Changing a minibinder against the transcriptional regulator MraZ

Target, MraZ from Bacteroidota (possibly one domain of the protein): MTGFLGEFEATIDAKGRFLLPAGFKKQLQPEDADRFVINRGFEKCLSLYPLSSWSPLAEKINALNDFDPKTRAFKRYFLNGATLVEPDSAGRLLLPANLKEYALLEKDIVLVPAGNRMEIWNTTKYKEFFDSFSPESFSDLAAQVMGGV

Starting binder, 65 residues: SDELEEFFIVEVLIPWASTGRSEEPRRKIREALAEAKREEGGLRKARYYAAYLRILDELEREAAQ

Computed backbone of the complex, before any changes:
Amino acid sequence: MTGFLGEFEATIDAKGRFLLPAGFKKQLQPEDADRFVINRGFEKCLSLYPLSSWSPLAEKINALNDFDPKTRAFKRYFLNGATLVEPDSAGRLLLPANLKEYALLEKDIVLVPAGNRMEIWNTTKYKEFFDSFSPESFSDLAAQVMGGV
Amino acid sequence: SDELEEFFIVEVLIPWASTGRSEEPRRKIREALAEAKREEGGLRKARYYAAYLRILDELEREAAQ
Repeated sequence: MTGFLGEFEATIDAKGRFLLPAGFKKQLQPEDADRFVINRGFEKCLSLYPLSSWSPLAEKINALNDFDPKTRAFKRYFLNGATLVEPDSAGRLLLPANLKEYALLEKDIVLVPAGNRMEIWNTTKYKEFFDSFSPESFSDLAAQVMGGV
Repeated sequence: SDELEEFFIVEVLIPWASTGRSEEPRRKIREALAEAKREEGGLRKARYYAAYLRILDELEREAAQ
């Protein structure tokens, strides 16, 4: 497995920026250190991709035939709102306001590894997500996805 | 580490967008969820698999317009 490791706490300043954690930066290739894409996560979180991880996925998705309504819906879902961000001279990333709102981000955030990307969570929401796991949660979750069966 | 994003995009969404039917991608997700039940730490994965099914439902509705 070649994905990112470690969970990193950070804080968002009054201008909507956070400092990239040193432990995360240490894992980046040099060519990845200055260009990232942020988009909506698959949960109420954000996804943070190094550009080198984003580009192959975006290329595959953009190559799909636009005549198909399913392809157009998928492209809108994955690509809309995706924003190229670059750290400033102090190593901070600006979080677009619409994405902060989507993920319910407040002052305290946590970066959590997810393969070749990081997820950005509201710290309280992440702890709630983690603390809700139990054997009973599996049964409830299975019932939801299987249509109550 | 886990490769949930690659599973969802490459093995679920791209095939879903390339065909006219959604049952095969949904079955893949349900099978992955069932297998996660038997794994230590699988509850985190199961949460993502449930989200993936909700996302497919949303995309199906949007595509039907």

The site was largely helical and rich in aromatic side chains. Binder helix 1 lay against target Phe42, Phe74 and Phe78, helix 2 reached target Phe138 and Val145, and helix 3 ran from target Phe133 to Pro69. Charged target residues included Glu43, Lys70, Arg117 and Glu119. All structures and binding effects here were computed, not measured.

1. The first trial was A17G+R54P+E62M. Binder Ala17 grazed target Leu64, Lys70 and their neighbours, while binder Arg54 and Glu62 formed salt bridges with target Glu43 and Arg76, respectively. Introduced together, the changes lowered predicted affinity. No reliable pose emerged, but both salt bridges were presumably lost, and glycine and proline tend to destabilize helices.

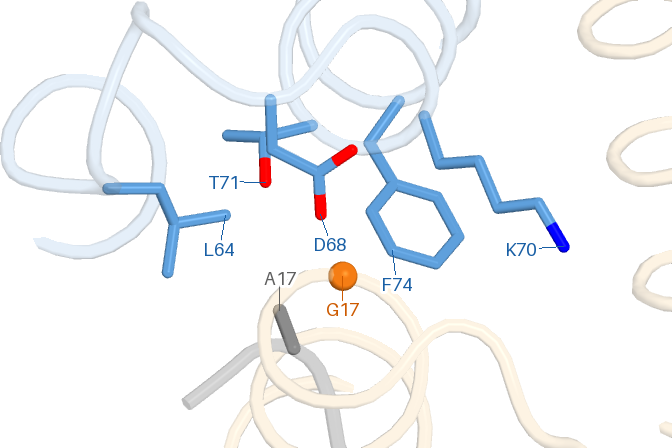
A17G near target Leu64, Lys70 and Phe74, with the old side chain gray, the new one orange and target residues blue. Here and below, any dashes link polar atoms that lie close in one sampled model; some don't hold up in repeat predictions, and the text doesn't count them.

2. E5M+A17S changed binder Ala17 again, along with Glu5, which touched target Phe42, hydrogen-bonded to Tyr49 and paired with Arg117. The combination weakened predicted binding, and the complex was too uncertain to read. Losing those polar bonds, or placing a hydroxyl near hydrophobic target residues, could have contributed.

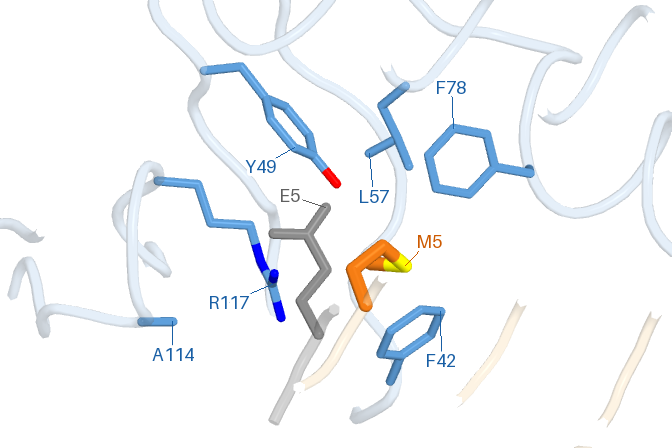
E5M among target Phe42, Tyr49, Leu57, Phe78 and Arg117.

3. R44I+R47L replaced two helix 3 arginines. Both rested on target Phe133, and binder Arg47 also met target Phe129. In this variant, the modelled interaction was weakened, with no dependable pose. Arginine can lie along an aromatic ring while keeping its charge solvated, which shorter aliphatic side chains may not have reproduced.

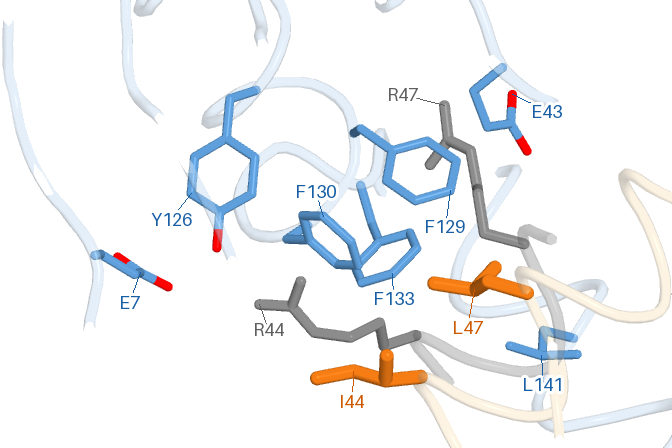
R44I+R47L with target Tyr126, Phe129, Phe130 and Phe133.

4. F8L+R44E+Y48R altered binder Phe8, which lay on target Phe42, binder Arg44, on target Phe133, and binder Tyr48, hydrogen-bonded to target Glu119. Once these changes were in, the design became a weaker predicted binder. Its contacts were unresolved, though a glutamate at binder position 44 may have been unwelcome near the target's acidic residues.

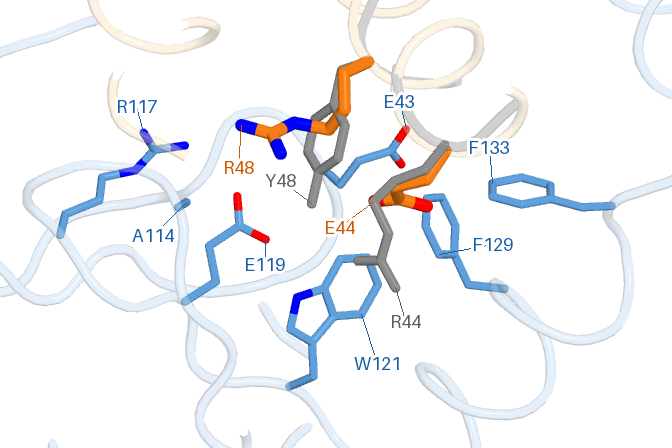
R44E+Y48R laid onto the earlier design's pose, with target Glu43, Glu119 and Phe133.

5. A17V+R44E revisited the binder alanine beside target Leu64 and the binder arginine on target Phe133. Computationally, the variant looked like a worse binder than the best design so far, and it could not be placed with confidence. Valine may have fitted the alanine's spot poorly, but the charge reversal was an equally plausible cause.

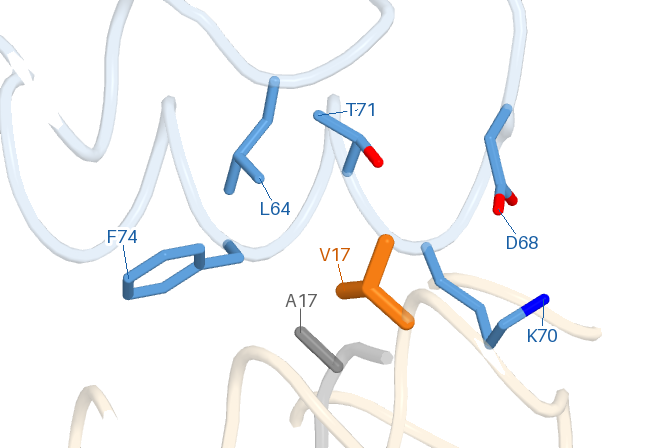
A17V beside target Leu64, Asp68, Lys70, Thr71 and Phe74.

6. R44K+A50L+I55T fell entirely in helix 3, where Arg44 met target Phe133, Ala50 brushed target Leu141 and Val145, and Ile55 sat against target Phe42 and Tyr77. These changes gave a compromised computed affinity, so the starting design remained the best design so far. Without a trustworthy pose, one guess is that threonine was too small and polar for the aromatic pair; leucine may also have crowded its neighbours.

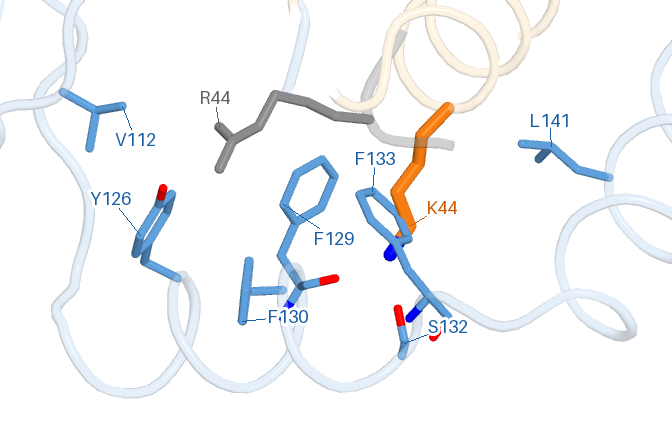
R44K laid onto the earlier design's pose, with target Phe129, Phe130 and Phe133.

7. E3D+L13M+K37L changed binder Glu3, which had no steady partner, binder Leu13, on target Phe74, and binder Lys37, on target Phe138. The set strengthened predicted binding and was carried forward. Asp3 lightly touched target Asn116 and Arg117, Met13 stayed on target Phe74, and Leu37 reached target Leu141 as well as Phe138. Some packing elsewhere lapsed, including binder Leu53 on target Val145. Leucine probably suited its hydrophobic patch better than lysine had, although its effect was not isolated.

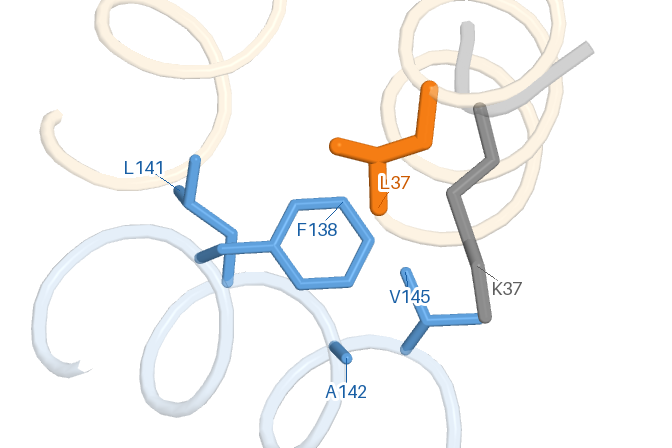
K37L with target Phe138, Leu141, Ala142 and Val145.

8. L4P+Y48I replaced binder Leu4, which made no lasting contact, and binder Tyr48, still hydrogen-bonded to target Glu119. In this variant, the predicted interaction was strengthened, and both changes were kept. Pro4 had no steady partner either, while Ile48 settled against target Phe42 and Phe130. Binder Arg44 gained a salt bridge to target Glu119, binder Ile14 met target Lys60, and binder Phe8 moved from target Phe42 to Tyr77. The gain may have come from adding hydrophobic packing while giving the target glutamate a new partner. Proline was probably tolerated because it sat at the start of helix 1.

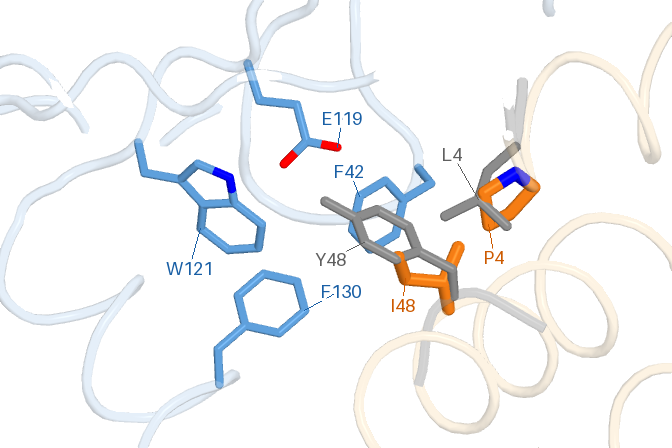
L4P+Y48I with target Phe42, Glu119, Trp121 and Phe130.

9. E5M+Y52F removed the carboxylate of binder Glu5, bonded to target Tyr49 and Arg117, and the hydroxyl of binder Tyr52, which leaned on target Phe42. With both introduced, the design became a much weaker predicted binder. No credible pose was available to explain so large a drop, though the lost polar groups may have gone uncompensated.

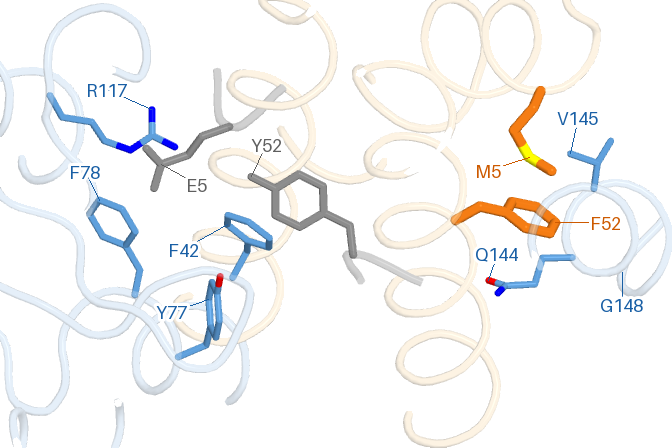
E5M+Y52F laid onto the earlier design's pose, with target Phe42, Tyr77, Phe78 and Arg117.

10. M13K+I48L+A50F changed binder Met13, on target Phe74, binder Ile48, on target Phe42 and Phe130, and binder Ala50, just within reach of target Leu141 and Gln144. In the prediction it looked like a far worse binder than the best design so far, and its placement was uncertain. A charge against the hydrophobic Phe74 patch and a bulky ring in place of a methyl group were both plausible costs.

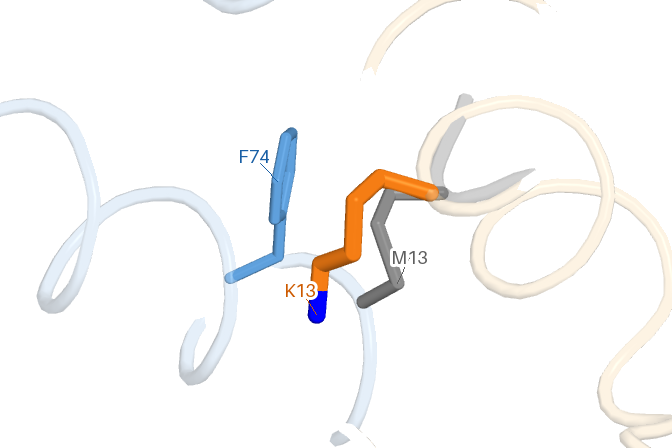
M13K beside target Phe74.

11. W16N+R21Q+L59Y involved binder Trp16, which lay along target Lys70, binder Arg21, a loop residue with no steady contact, and binder Leu59, nestled among target Ala73, Phe74 and Tyr77. Introduced into the binder, the changes gave a sharply reduced predicted affinity. New contacts could not be assigned. Tyrosine may have been too large for the leucine's niche, and asparagine is a poor helix former.

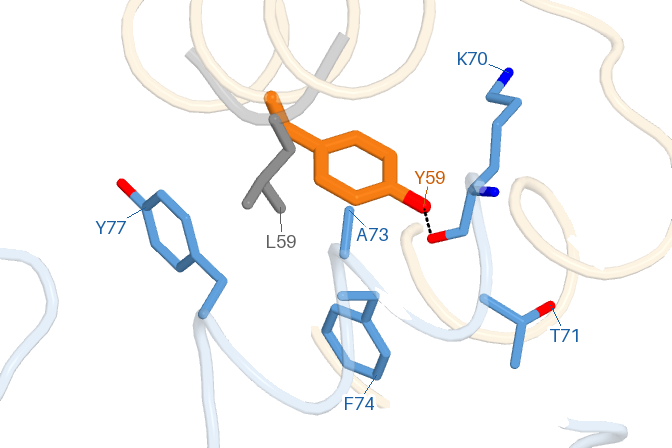
L59Y with target Lys70, Ala73, Phe74 and Tyr77.

12. D3T+R47I removed two charges. Binder Asp3 by now formed a salt bridge with target Arg117, while binder Arg47 touched target Phe129 and Leu141 and hydrogen-bonded to the Phe129 backbone. The pair greatly weakened modelled binding and left no reliable pose. A likely reason is that threonine could not keep the salt bridge, nor isoleucine the hydrogen bond.

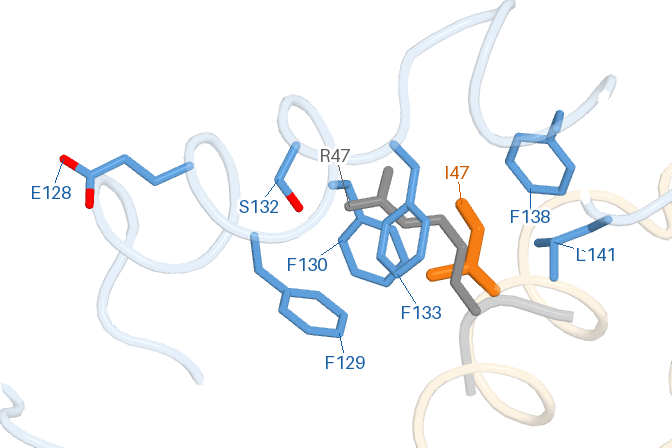
R47I with target Phe129, Phe133, Phe138 and Leu141.

13. I9A+I14V+R30Q shortened binder Ile9, on target Phe74 and Phe78, binder Ile14, on target Lys60 and Leu64, and binder Arg30, hydrogen-bonded to the backbone of target Gln144. In this variant, the computed interaction was much weakened. The pose was unresolved, but trimming two helix 1 side chains at once may have left that face underpacked.

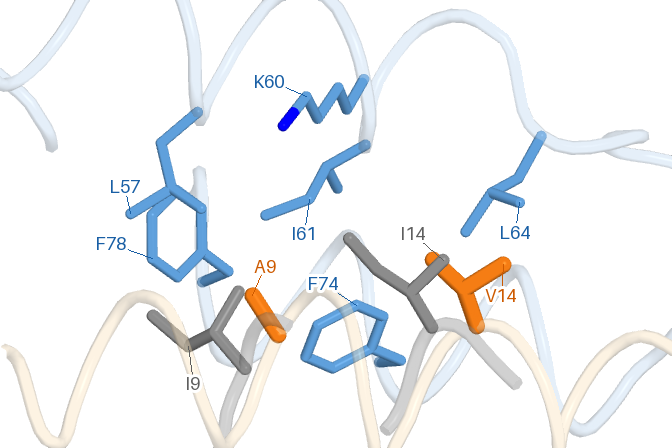
I9A+I14V with target Lys60, Leu64, Phe74 and Phe78.

14. E5M+M13L+R44E changed binder Glu5, paired with target Arg117, binder Met13, on target Phe74, and binder Arg44, which paired with target Glu119 and touched Phe130. Once they were introduced, the design was expected to bind far more weakly. No convincing complex emerged. Leucine had been accommodated at binder position 13 in the starting design, so suspicion falls more on removing two salt bridges and putting an acid near target Glu119.

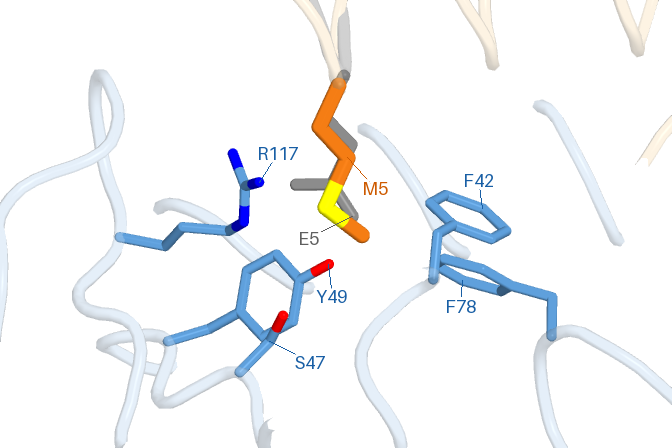
E5M with target Phe42, Tyr49, Phe78 and Arg117.

15. R30N+L43F+L53R replaced binder Arg30, bonded to the backbone of target Gln144, binder Leu43, on target Phe133, and binder Leu53, which skimmed target Gln144. The variant looked like a far worse predicted binder than the best design so far. Its contacts were unclear; asparagine may have been too short for the hydrogen bond, or the two larger residues hard to accommodate.

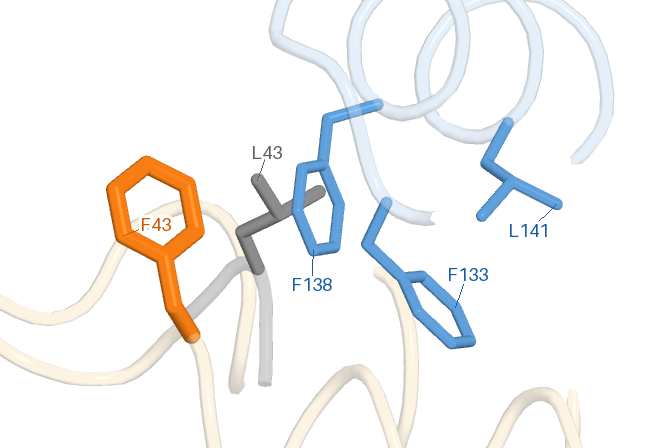
L43F with target Phe133, Phe138 and Leu141.

16. E5M+I9V+W16V lay along helix 1, where Glu5 bonded to target Tyr49 and Arg117, Ile9 contacted target Phe74 and Phe78, and Trp16 rested on target Lys70. Introduced together, the changes gave a greatly improved predicted affinity and were kept. The pose shifted: Met5 tucked against target Phe42, Leu57 and Phe78, Val9 met target Lys60 and Ile61, and Val16 stayed on target Lys70. Binder Asp3 traded its salt bridge for a hydrogen bond to the backbone of target Asn116, and binder Phe8 returned to target Phe42. Since E5M had appeared in three losing variants, any benefit seemed to depend on its companions. The smaller valines may have let the helix resettle with methionine in the hydrophobic patch.

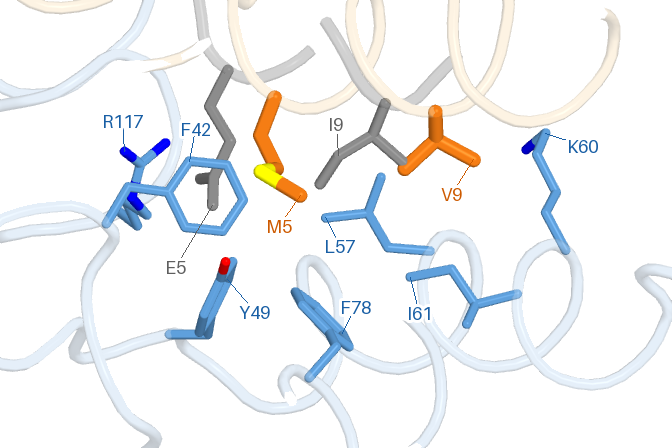
E5M+I9V with target Phe42, Leu57, Lys60, Ile61 and Phe78.

The best design overall came from trial 16. It carried E3D+L4P+E5M+I9V+L13M+W16V+K37L+Y48I, had a confidently modelled interface, and was predicted to bind far better than the start.

Final sequence: SDDPMEFFVVEVMIPVASTGRSEEPRRKIREALAEALREEGGLRKARIYAAYLRILDELEREAAQ

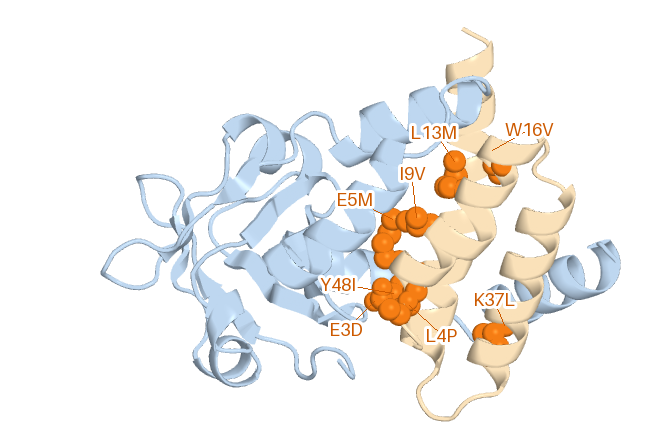
The whole final complex, with the target pale blue, the binder pale orange and side chains that differ from the start as orange spheres.

Against this target, the predictions favored mostly medium-sized hydrophobic side chains on its aromatic patches. On binder helix 1, Met5, Phe8 and Met13 covered the region of target Phe42, Phe74 and Phe78, supported by compact valines at binder positions 9 and 16. Binder Leu33, Leu37 and Leu43 covered the patch around target Phe138 and Leu141. On helix 3, Ile48 ended up on target Ala114, Tyr52 and Ile55 on target Phe42, and Leu59 on target Ala73 and Phe74.

They also favored keeping binder Arg44, Arg47 and Arg54, which finally paired with target Glu7, Glu119 and Glu43, respectively. Variants fared worse whenever they replaced these arginines or binder Arg30, altered binder Ala17, or enlarged binder Ala50. The same went for a mid-helix proline and for polar replacements at binder positions 13 and 55. No change was tested alone, so these preferences are best read as applying to combinations, especially methionine at binder position 5, which was favored only alongside Val9 and Val16.